The target is a PIN domain-containing protein from bacteria; many PIN domains are nucleases that cut RNA. Its sequence: MNYLLDTHAFIWLNGSPSRLSPRVTALCSDPAHTLWLSLVSVWEMQIKLRLGKLRLPAPLPTIISSQQTTNRIQLLSIELPHILMLDLLPDHHKDPFDRLLITQAQRESFILITNDPLIARYSVAVLW
The binder is an 88-residue minibinder, and it starts as: QDEEAEIYVNLNDEEEFIQFVYPTIRAMKEAGELTESGRRLRRAIRRLYRRIKRSGRRLTLKELRRLFRAFLRRYARRAARRARRRRQ

In silico complex, binder last:
């Protein structure tokens, strides 16, 4: 199955894996599943790092490269339909990064790994 | 471990429901099982949404995906019959 990590789930997977649920931890270790990190999340992390609102234990490129090896994480590109589908998304969530992750998960039929209750209000498969 | 059997999806918005069906439509078109799309299909999907909502049932991701495939296969058979009748 294909799972899309939200930004915080990726950060925890990299540096604080004990903060993941046991269910998410089991999914990440199972080679039958594919883990995805969206370029939306990479963009969000880059902004927060430059603003001093996020600290990581290594440079972002190093972390991403390491996670592609360690957890076989795949990068999900942003496509035009992901962006255009935002117009159809109700206003439960205001964070533009999270809203784009929702449309990507809907479009690609991915299960979104998140514990955000606002995201659960959308027509998207979520797991935590 | 069938995670799809334990996941529920919120179906409170009709337009989001149509988007939720889209990946199944795409997969069936790629497999050659569905050739028609457009306004008639969207109306049929809206009727399906309203039927599910009236039923009051909460469906798992697995049940929804099975339901979509069955619904779209039935739709495709009806569409093929309509096309043959127009040619005769």
């Amino acid at each position: 199955m294909n799972y899309l990590l939200d930004t915080h789930a990726f950060i925890w997977l990299n540096g604080s894996p004990s903060r993941l649920s046991p269910r998410v931890t089991a999914l990440c270790s199972d080679p039958a599943h594919t883990l995805w990190l969206s370029l939306v999340s990479v963009w969000e992390m880059q902004i927060k790092l430059r603003l001093g609102k996020l600290r990581l234990p290594a440079p972002l490129p190093t972390i991403i490269s390491s996670q592609q090896t360690t957890n076989r994480i795949q990068l999900l590109s942003i496509e035009l339909p992901h962006i255009l589908m935002l117009d159809l998304l109700p206003d439960h969530h205001k964070d533009p990064f999270d809203r784009l992750l929702i449309t990507q998960a809907q479009r690609e039929s991915f299960i979104l790994i998140t514990n955000d209750p606002l995201i659960a209000r959308y027509s998207v498969a979520v797991l935590w | 471990q069938d995670e799809e059997a334990e996941i529920y999806v919120n179906l409170n918005d009709e337009e989001e429901f149509i988007q939720f069906v889209y990946p199944t439509i795409r997969a069936m078109k790629e497999a050659g099982e569905l050739t028609e799309s457009g306004r008639r299909l969207r109306r049929a999907i809206r009727r399906l949404y309203r039927r599910i909502k009236r039923s009051g049932r909460r469906l798992t991701l697995k049940e929804l995906r099975r339901l979509f495939r069955a619904f779209l296969r039935r739709y495709a058979r009806r569409a093929a019959r309509r096309a043959r009748r127009r040619r005769q």

Every structure and every binding effect described here comes from computation, not from an experiment, and any of them may be mistaken.

The site on the target combines a greasy patch with a polar, positively charged rim. The target's M1, Y3 and I111 lie in strands, and the loop from Y122 to L127 runs beside them. Helices supply R23, M85, L88, Q106, R107 and R121, while L89, P90, H92 and S109 sit in loops. The binder meets this surface mainly with its first loop (roughly residues 3 to 13) and its first helix (from about 15 to 26), with L61 and R65 helping from its third helix. In the starting model, the binder's I7 and V9 cover the greasy patch, and its E3 and E6 pair with the target's R23. Each design below is compared with the reference, meaning the best design so far, which at first is the starting binder.

What happens with the swap E16N? The binder's E16, on the first helix, sits against the target's P90, Y122 and S123, and its side chain hydrogen-bonds to Q106 and to the backbone of S123. The design is a poorer predicted binder, so the reference stays. The model finds no dependable placement for N16. Asparagine is polar but uncharged, so the loss of negative charge may be what hurts.

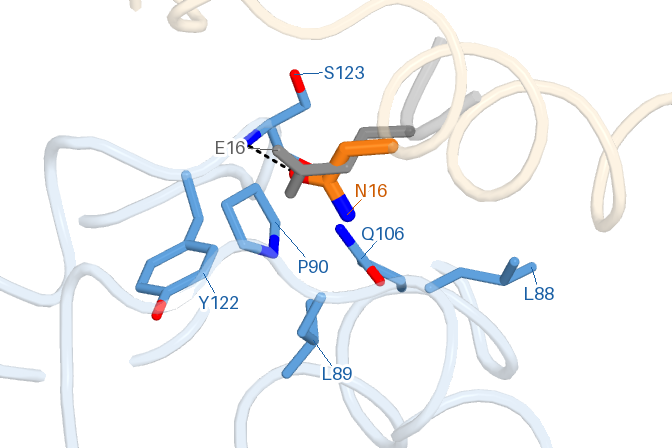
E16N, with the old side chain in gray, the new one in orange and the target's residues, including P90, Q106 and S123, in blue. Dashes in these pictures mark polar contacts in a single prediction; the text goes by what most predictions agree on, which may be fewer bonds.

Can two swaps at the edges of the interface, E4W and P23E, work together? The binder's E4, in the first loop, rests on the target's M1, and its P23, on the first helix, rests on S109. This pair is predicted to weaken binding greatly, and the reference is kept. Neither new residue has a trustworthy position. Tryptophan's bulk may not fit beside M1, but the two swaps come together, so neither can be blamed alone.

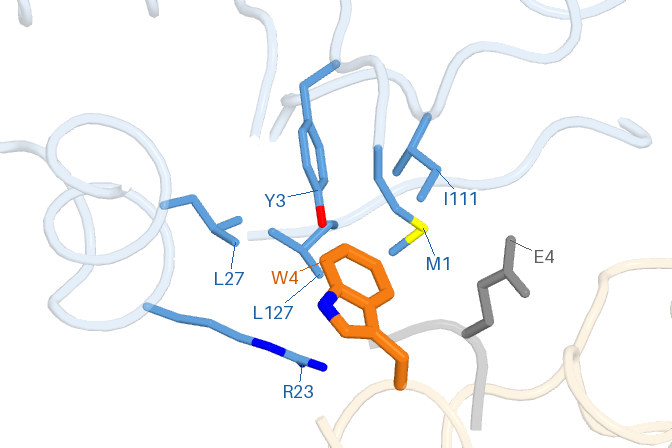
E4W, with the variant laid onto the reference's pose, near the target's M1, Y3, R23, L27, I111 and L127.

How does the loop respond to V9S? The binder's V9 lies against the target's S123, V124 and A125. With serine there, the design is a far poorer predicted binder, and the reference does not change. S9 cannot be placed with confidence. Serine is smaller and more polar than valine, so it probably covers this mostly greasy stretch less well.

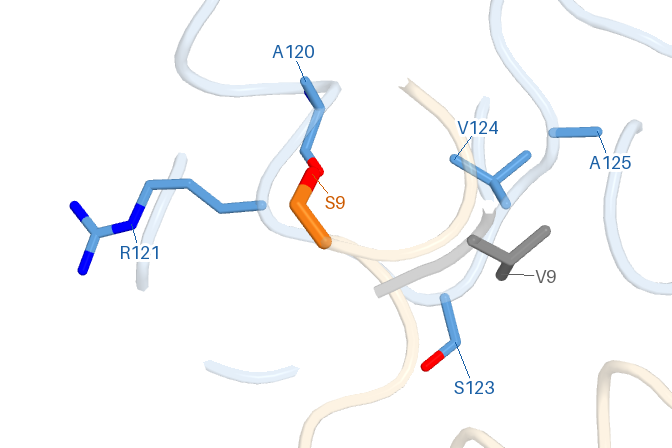
V9S, with the variant laid onto the reference's pose, beside the target's S123, V124 and A125.

What do I18F and Y22E do as a pair on the first helix? The binder's I18 has no lasting contact with the target, while its Y22 hydrogen-bonds to R107 and lies against it. The pair is predicted to weaken binding, and the reference holds. The model is unsure where either new side chain goes. Glutamate's charge should suit R107, so charge alone does not explain the result; losing the tyrosine ring may matter, though I18F could also contribute.

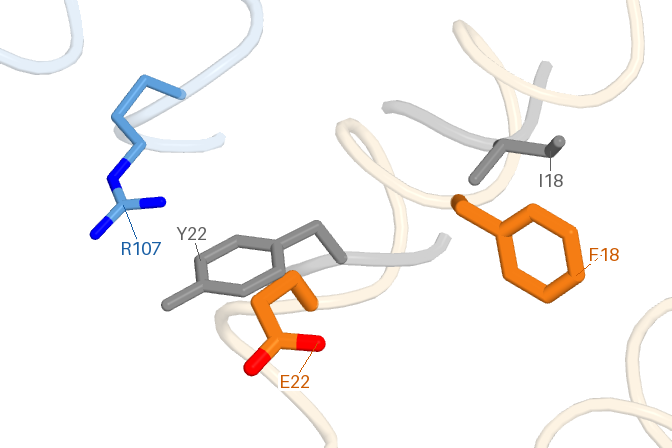
I18F and Y22E, shown with the target's R107.

Is a shorter amide better at position 19, as in Q19N? The binder's Q19, on the first helix, touches the target's M85 and L88. This design is a better predicted binder and becomes the new reference. N19 keeps both contacts and adds side-chain hydrogen bonds to Q106 and to the backbone of M85. The shorter side chain probably fits this polar spot more closely. Nearby, the binder's N10 and N12 gain hydrogen bonds to the backbones of A120 and R121.

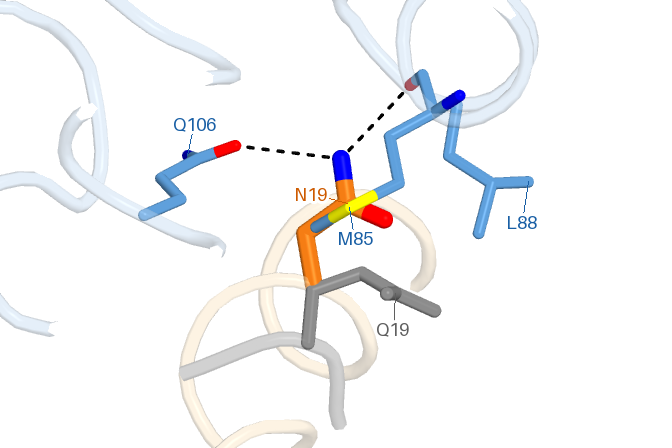
Q19N, beside the target's M85, L88 and Q106.

Does position 9 accept a ring, as in V9H? The binder's V9 still covers the target's S123, V124 and A125. The swap is predicted to weaken binding by a wide margin, and the reference remains. H9 has no reliable pose. Histidine is larger than valine and more polar, and either trait could spoil the fit, which agrees with the result for V9S.

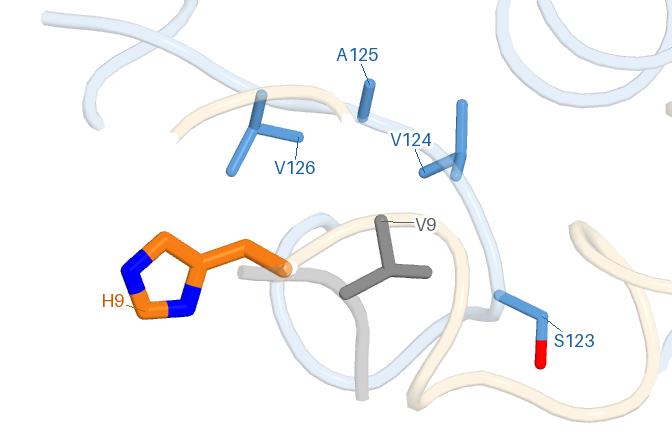
V9H, with the variant laid onto the reference's pose, beside the target's S123, V124, A125 and V126.

What about E15Y, at the start of the first helix? The binder's E15 only grazes the target's L88. Predicted binding is about level with the reference, which is not replaced. Y15 also no more than grazes L88, so the added ring seems to find little to hold. Farther off, the binder's R65 loses its hydrogen bond to the backbone of S109.

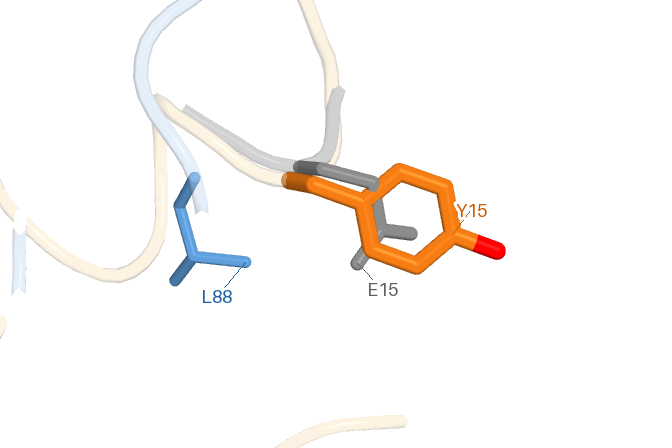
E15Y, beside the target's L88.

What if serine replaces two loop neighbors, V9S and N10S? The binder's V9 covers the target's S123, V124 and A125; its N10 hydrogen-bonds through its side chain to the backbone of A120 and through its own backbone to S123. The design is a far poorer predicted binder, and the reference stands. Both serines lack a settled position. V9S alone already brings a large predicted loss, so it may account for this one; what N10S adds is unknown.

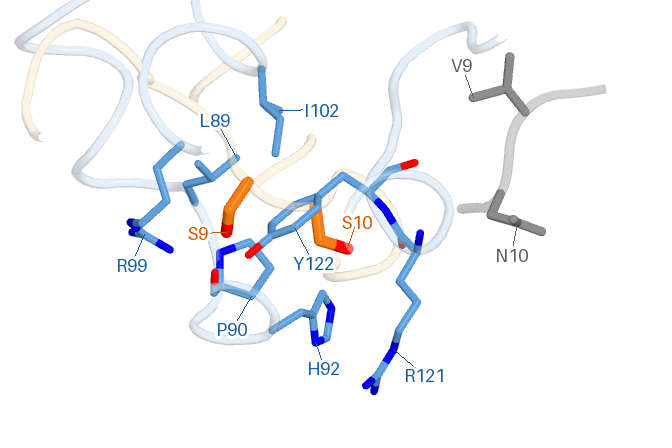
V9S and N10S, with the variant laid onto the reference's pose, near the target's L89, P90, H92, R121 and Y122.

How do F20H and R26E fare together on the first helix? The binder's F20 rests on the target's S123 and V124. Its R26 hydrogen-bonds to the backbone of R107 and lies against that residue, although both carry positive charge. The pair is predicted to weaken binding severely, so the reference is unchanged. Neither side chain is placed clearly. R26E removes a clash of like charges, yet that does not rescue the design; histidine's polarity at position 20 may be a cost, but the pair cannot be separated.

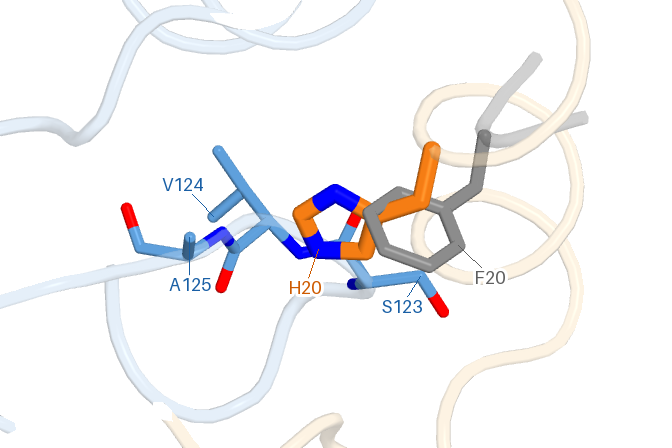
F20H, with the variant laid onto the reference's pose, beside the target's S123, V124 and A125.

Can the acid at 16 be shorter, as in E16D? The binder's E16 touches the target's L89, P90, Y122 and S123, and its side chain hydrogen-bonds to Q106 and to the backbone of S123. The design is predicted to strengthen binding and takes over as the reference. D16 keeps those hydrogen bonds and adds one to the side chain of S123, while the contact with Y122 goes. Aspartate keeps the charge on a shorter arm, which probably suits this polar corner. The binder's D13 also gains a hydrogen bond to H92, while N10 loses its backbone hydrogen bond to S123.

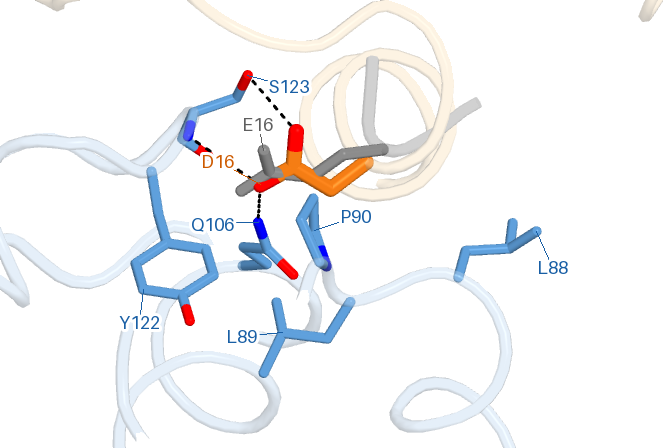
E16D, beside the target's L88, L89, P90, Q106, Y122 and S123.

What does one added hydroxyl do in F20Y? The binder's F20 lies against the target's S123 and V124. This is a far poorer predicted binder, and the reference stays in place. Y20 still touches the same two residues, so its own contacts do not explain so large a drop. The polar hydroxyl may sit badly here. Elsewhere, the binder's E3 loses its salt bridge with R23, I7 its contact with A125 and V9 its contact with S123.

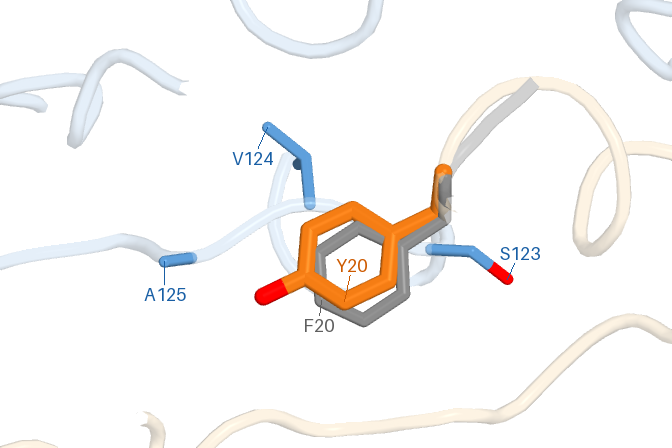
F20Y, beside the target's S123, V124 and A125.

What do E4F, in the first loop, and R65N, on the third helix, do together? The binder's E4 touches the target's M1, and its R65 hydrogen-bonds to the backbone of S109. The pair is predicted to weaken binding heavily, and the reference is retained. F4 moves to the target's L27 and H33, N65 has no lasting contact, and the binder's E3 and E6 both lose their salt bridges with R23. Losing those charge pairs probably hurts, but the share owed to each swap is unclear.

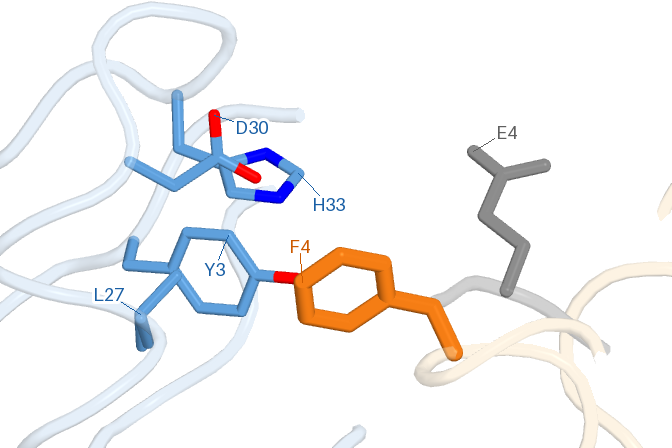
E4F, with the reference laid onto the new pose, near the target's Y3, L27, D30 and H33.

Could a greasy side chain replace the acid, as in D16I? The binder's D16 touches the target's L89, P90 and S123, and hydrogen-bonds to Q106 and S123. The swap is predicted to weaken binding by a large amount, and the reference carries on. The model cannot settle I16. Isoleucine's side chain can form neither hydrogen bond, which likely leaves the target's polar groups unsatisfied.

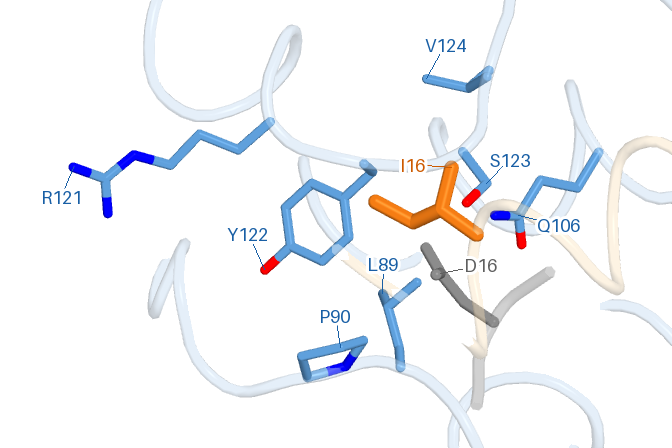
D16I, with the variant laid onto the reference's pose, near the target's L89, P90, Q106, Y122 and S123.

Does D13 need its charge, or will D13N do? The binder's D13, in the first loop, touches the target's P90 and hydrogen-bonds to H92. The design is a poorer predicted binder, and the reference is not displaced. N13 keeps both contacts and even adds hydrogen bonds to S123 and to the backbone of R121. The losses lie elsewhere: the binder's E6 gives up its salt bridge with R23, I7 its contact with A125 and V9 its contact with S123. The missing negative charge may matter too.

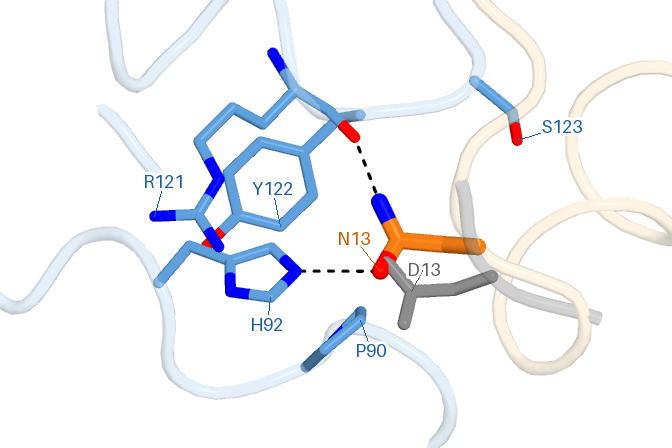
D13N, beside the target's P90, H92, R121, Y122 and S123.

Does a differently branched greasy residue do any better, as in D16L? The binder's D16 has the same contacts as before, with L89, P90, Q106 and S123. Again the design is a far poorer predicted binder, and the reference survives. L16 has no firm position. As with isoleucine, the side chain offers no hydrogen bonds, so the shape of the greasy group seems to matter less than the lost polarity.

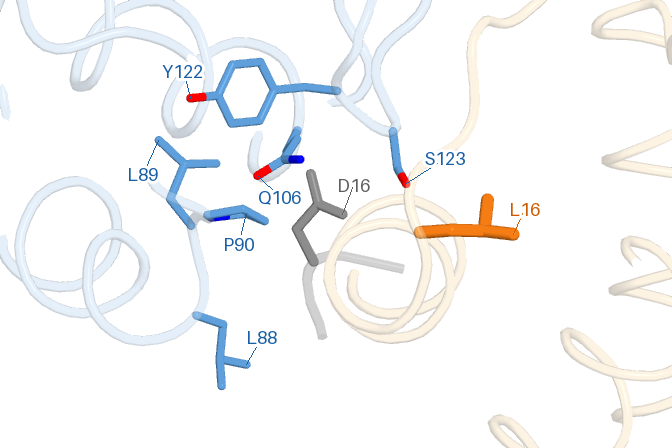
D16L, with the variant laid onto the reference's pose, near the target's L88, L89, P90, Q106 and S123.

What if the charge at position 3 goes but the length stays, as in E3Q? The binder's E3, in the first loop, forms a salt bridge with the target's R23. Predicted binding hardly moves, and the reference is kept. Q3 hydrogen-bonds to R23 instead, which may make up for the lost charge pair. The binder's R65 also gains a hydrogen bond to S109.

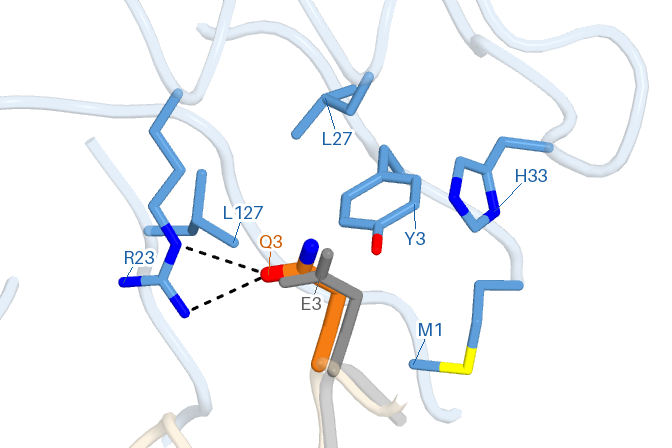
E3Q, near the target's M1, Y3, R23, L27, H33 and L127.

What do L11I, in the loop, and E15S, on the first helix, do together? The binder's L11 rests on the target's S123, and its E15 just grazes L88. The pair is a better predicted binder and becomes the reference. I11 now touches S123 only lightly, while S15 lies against L88 and hydrogen-bonds to its backbone. The small, polar serine may be what helps, but no design tests either swap alone, so the credit stays open.

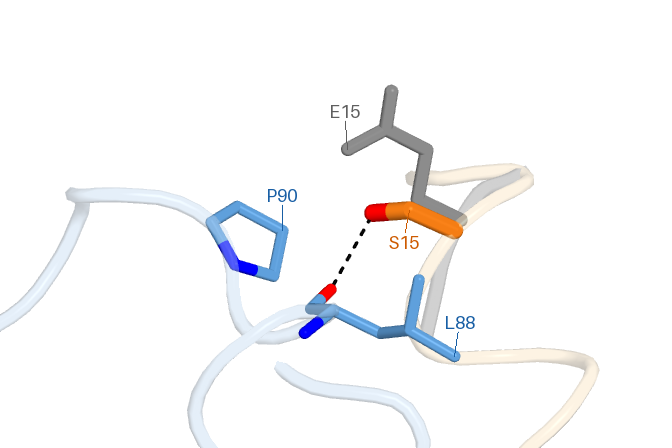
E15S, beside the target's L88 and P90.

Would a greasy residue do at position 3, as in E3M? In this reference, the binder's E3 makes only light contact with the target's M1, Y3, R23 and L127. The outcome is about even, and the reference does not move. M3 settles against L127, a natural partner for a greasy side chain, but the binder's D16 loses its contact with S123, which may offset the gain.

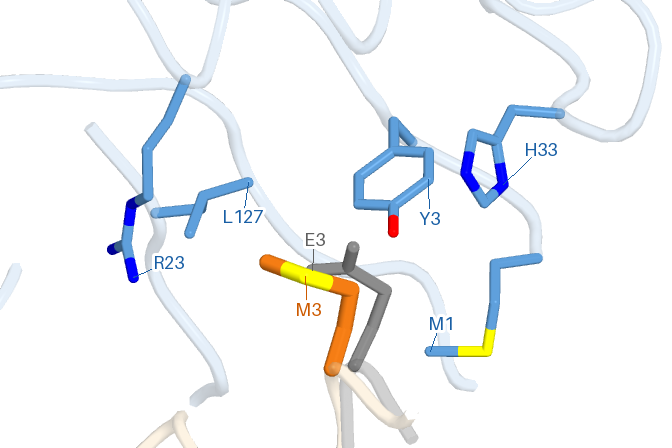
E3M, near the target's M1, Y3, R23, H33 and L127.

And E3Y with S15D? The binder's E3 touches its neighbors lightly, while its S15 lies against the target's L88 and hydrogen-bonds to that residue's backbone. Predicted binding is much the same, so the reference stays. Y3 reaches the target's L27, H33 and L127, while D15 keeps L88 but loses the hydrogen bond, and D16 loses its contact with L89. Gains and losses may cancel, though the pair hides what each swap does.

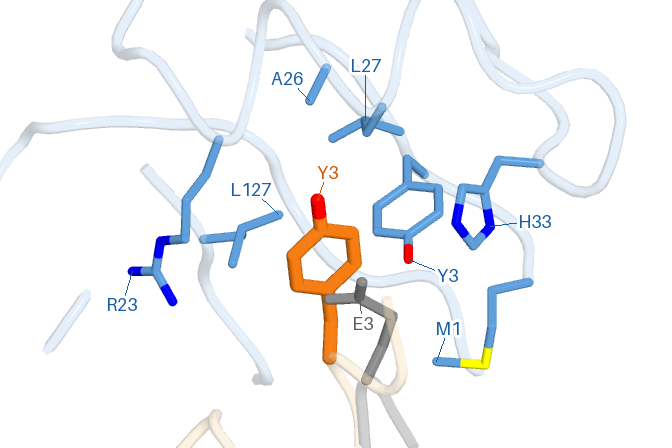
E3Y, near the target's M1, Y3, R23, A26, L27, H33 and L127.

The best design overall is therefore the one carrying L11I, E15S, E16D and Q19N, a far better predicted binder than the start: QDEEAEIYVNINDESDFINFVYPTIRAMKEAGELTESGRRLRRAIRRLYRRIKRSGRRLTLKELRRLFRAFLRRYARRAARRARRRRQ

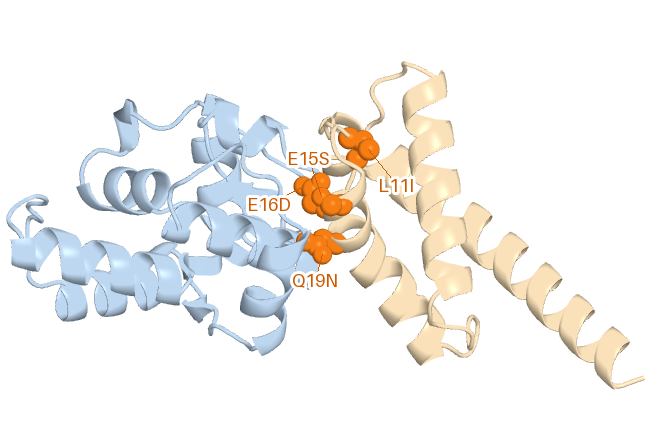
The whole final complex, with the target in pale blue, the binder in pale orange and the side chains that differ from the start as orange spheres.

What does this target want from a binder? The predictions favor a compact greasy residue at position 9, against S123, V124 and A125; serine and histidine both fare far worse there. They favor phenylalanine at 20, where even tyrosine costs a great deal, for reasons the contacts do not fully show. At 16 they favor a short acid that hydrogen-bonds to Q106 and S123: aspartate beats glutamate, asparagine is worse than glutamate, and isoleucine and leucine are far worse than aspartate. At 19, asparagine is preferred to glutamine, and at 13, aspartate to asparagine.

Position 3 is forgiving: glutamine and methionine change little, and so does tyrosine when paired with S15D. Position 15 gains nothing from a large ring, while serine is promising but tested only alongside L11I. Other lessons are looser. Aromatic swaps at 4, the loss of Y22, and changes at 23, 26 and 65 all appear in designs that fare worse, but always with a second swap, so the safer course is to leave those residues alone. I7 and L61 cover the greasy patch around I111 and A125 in the final model, yet no design tests them. Above all, the predictions advise against putting polar groups on the greasy stretch at 9 or greasy ones in the polar corner at 16.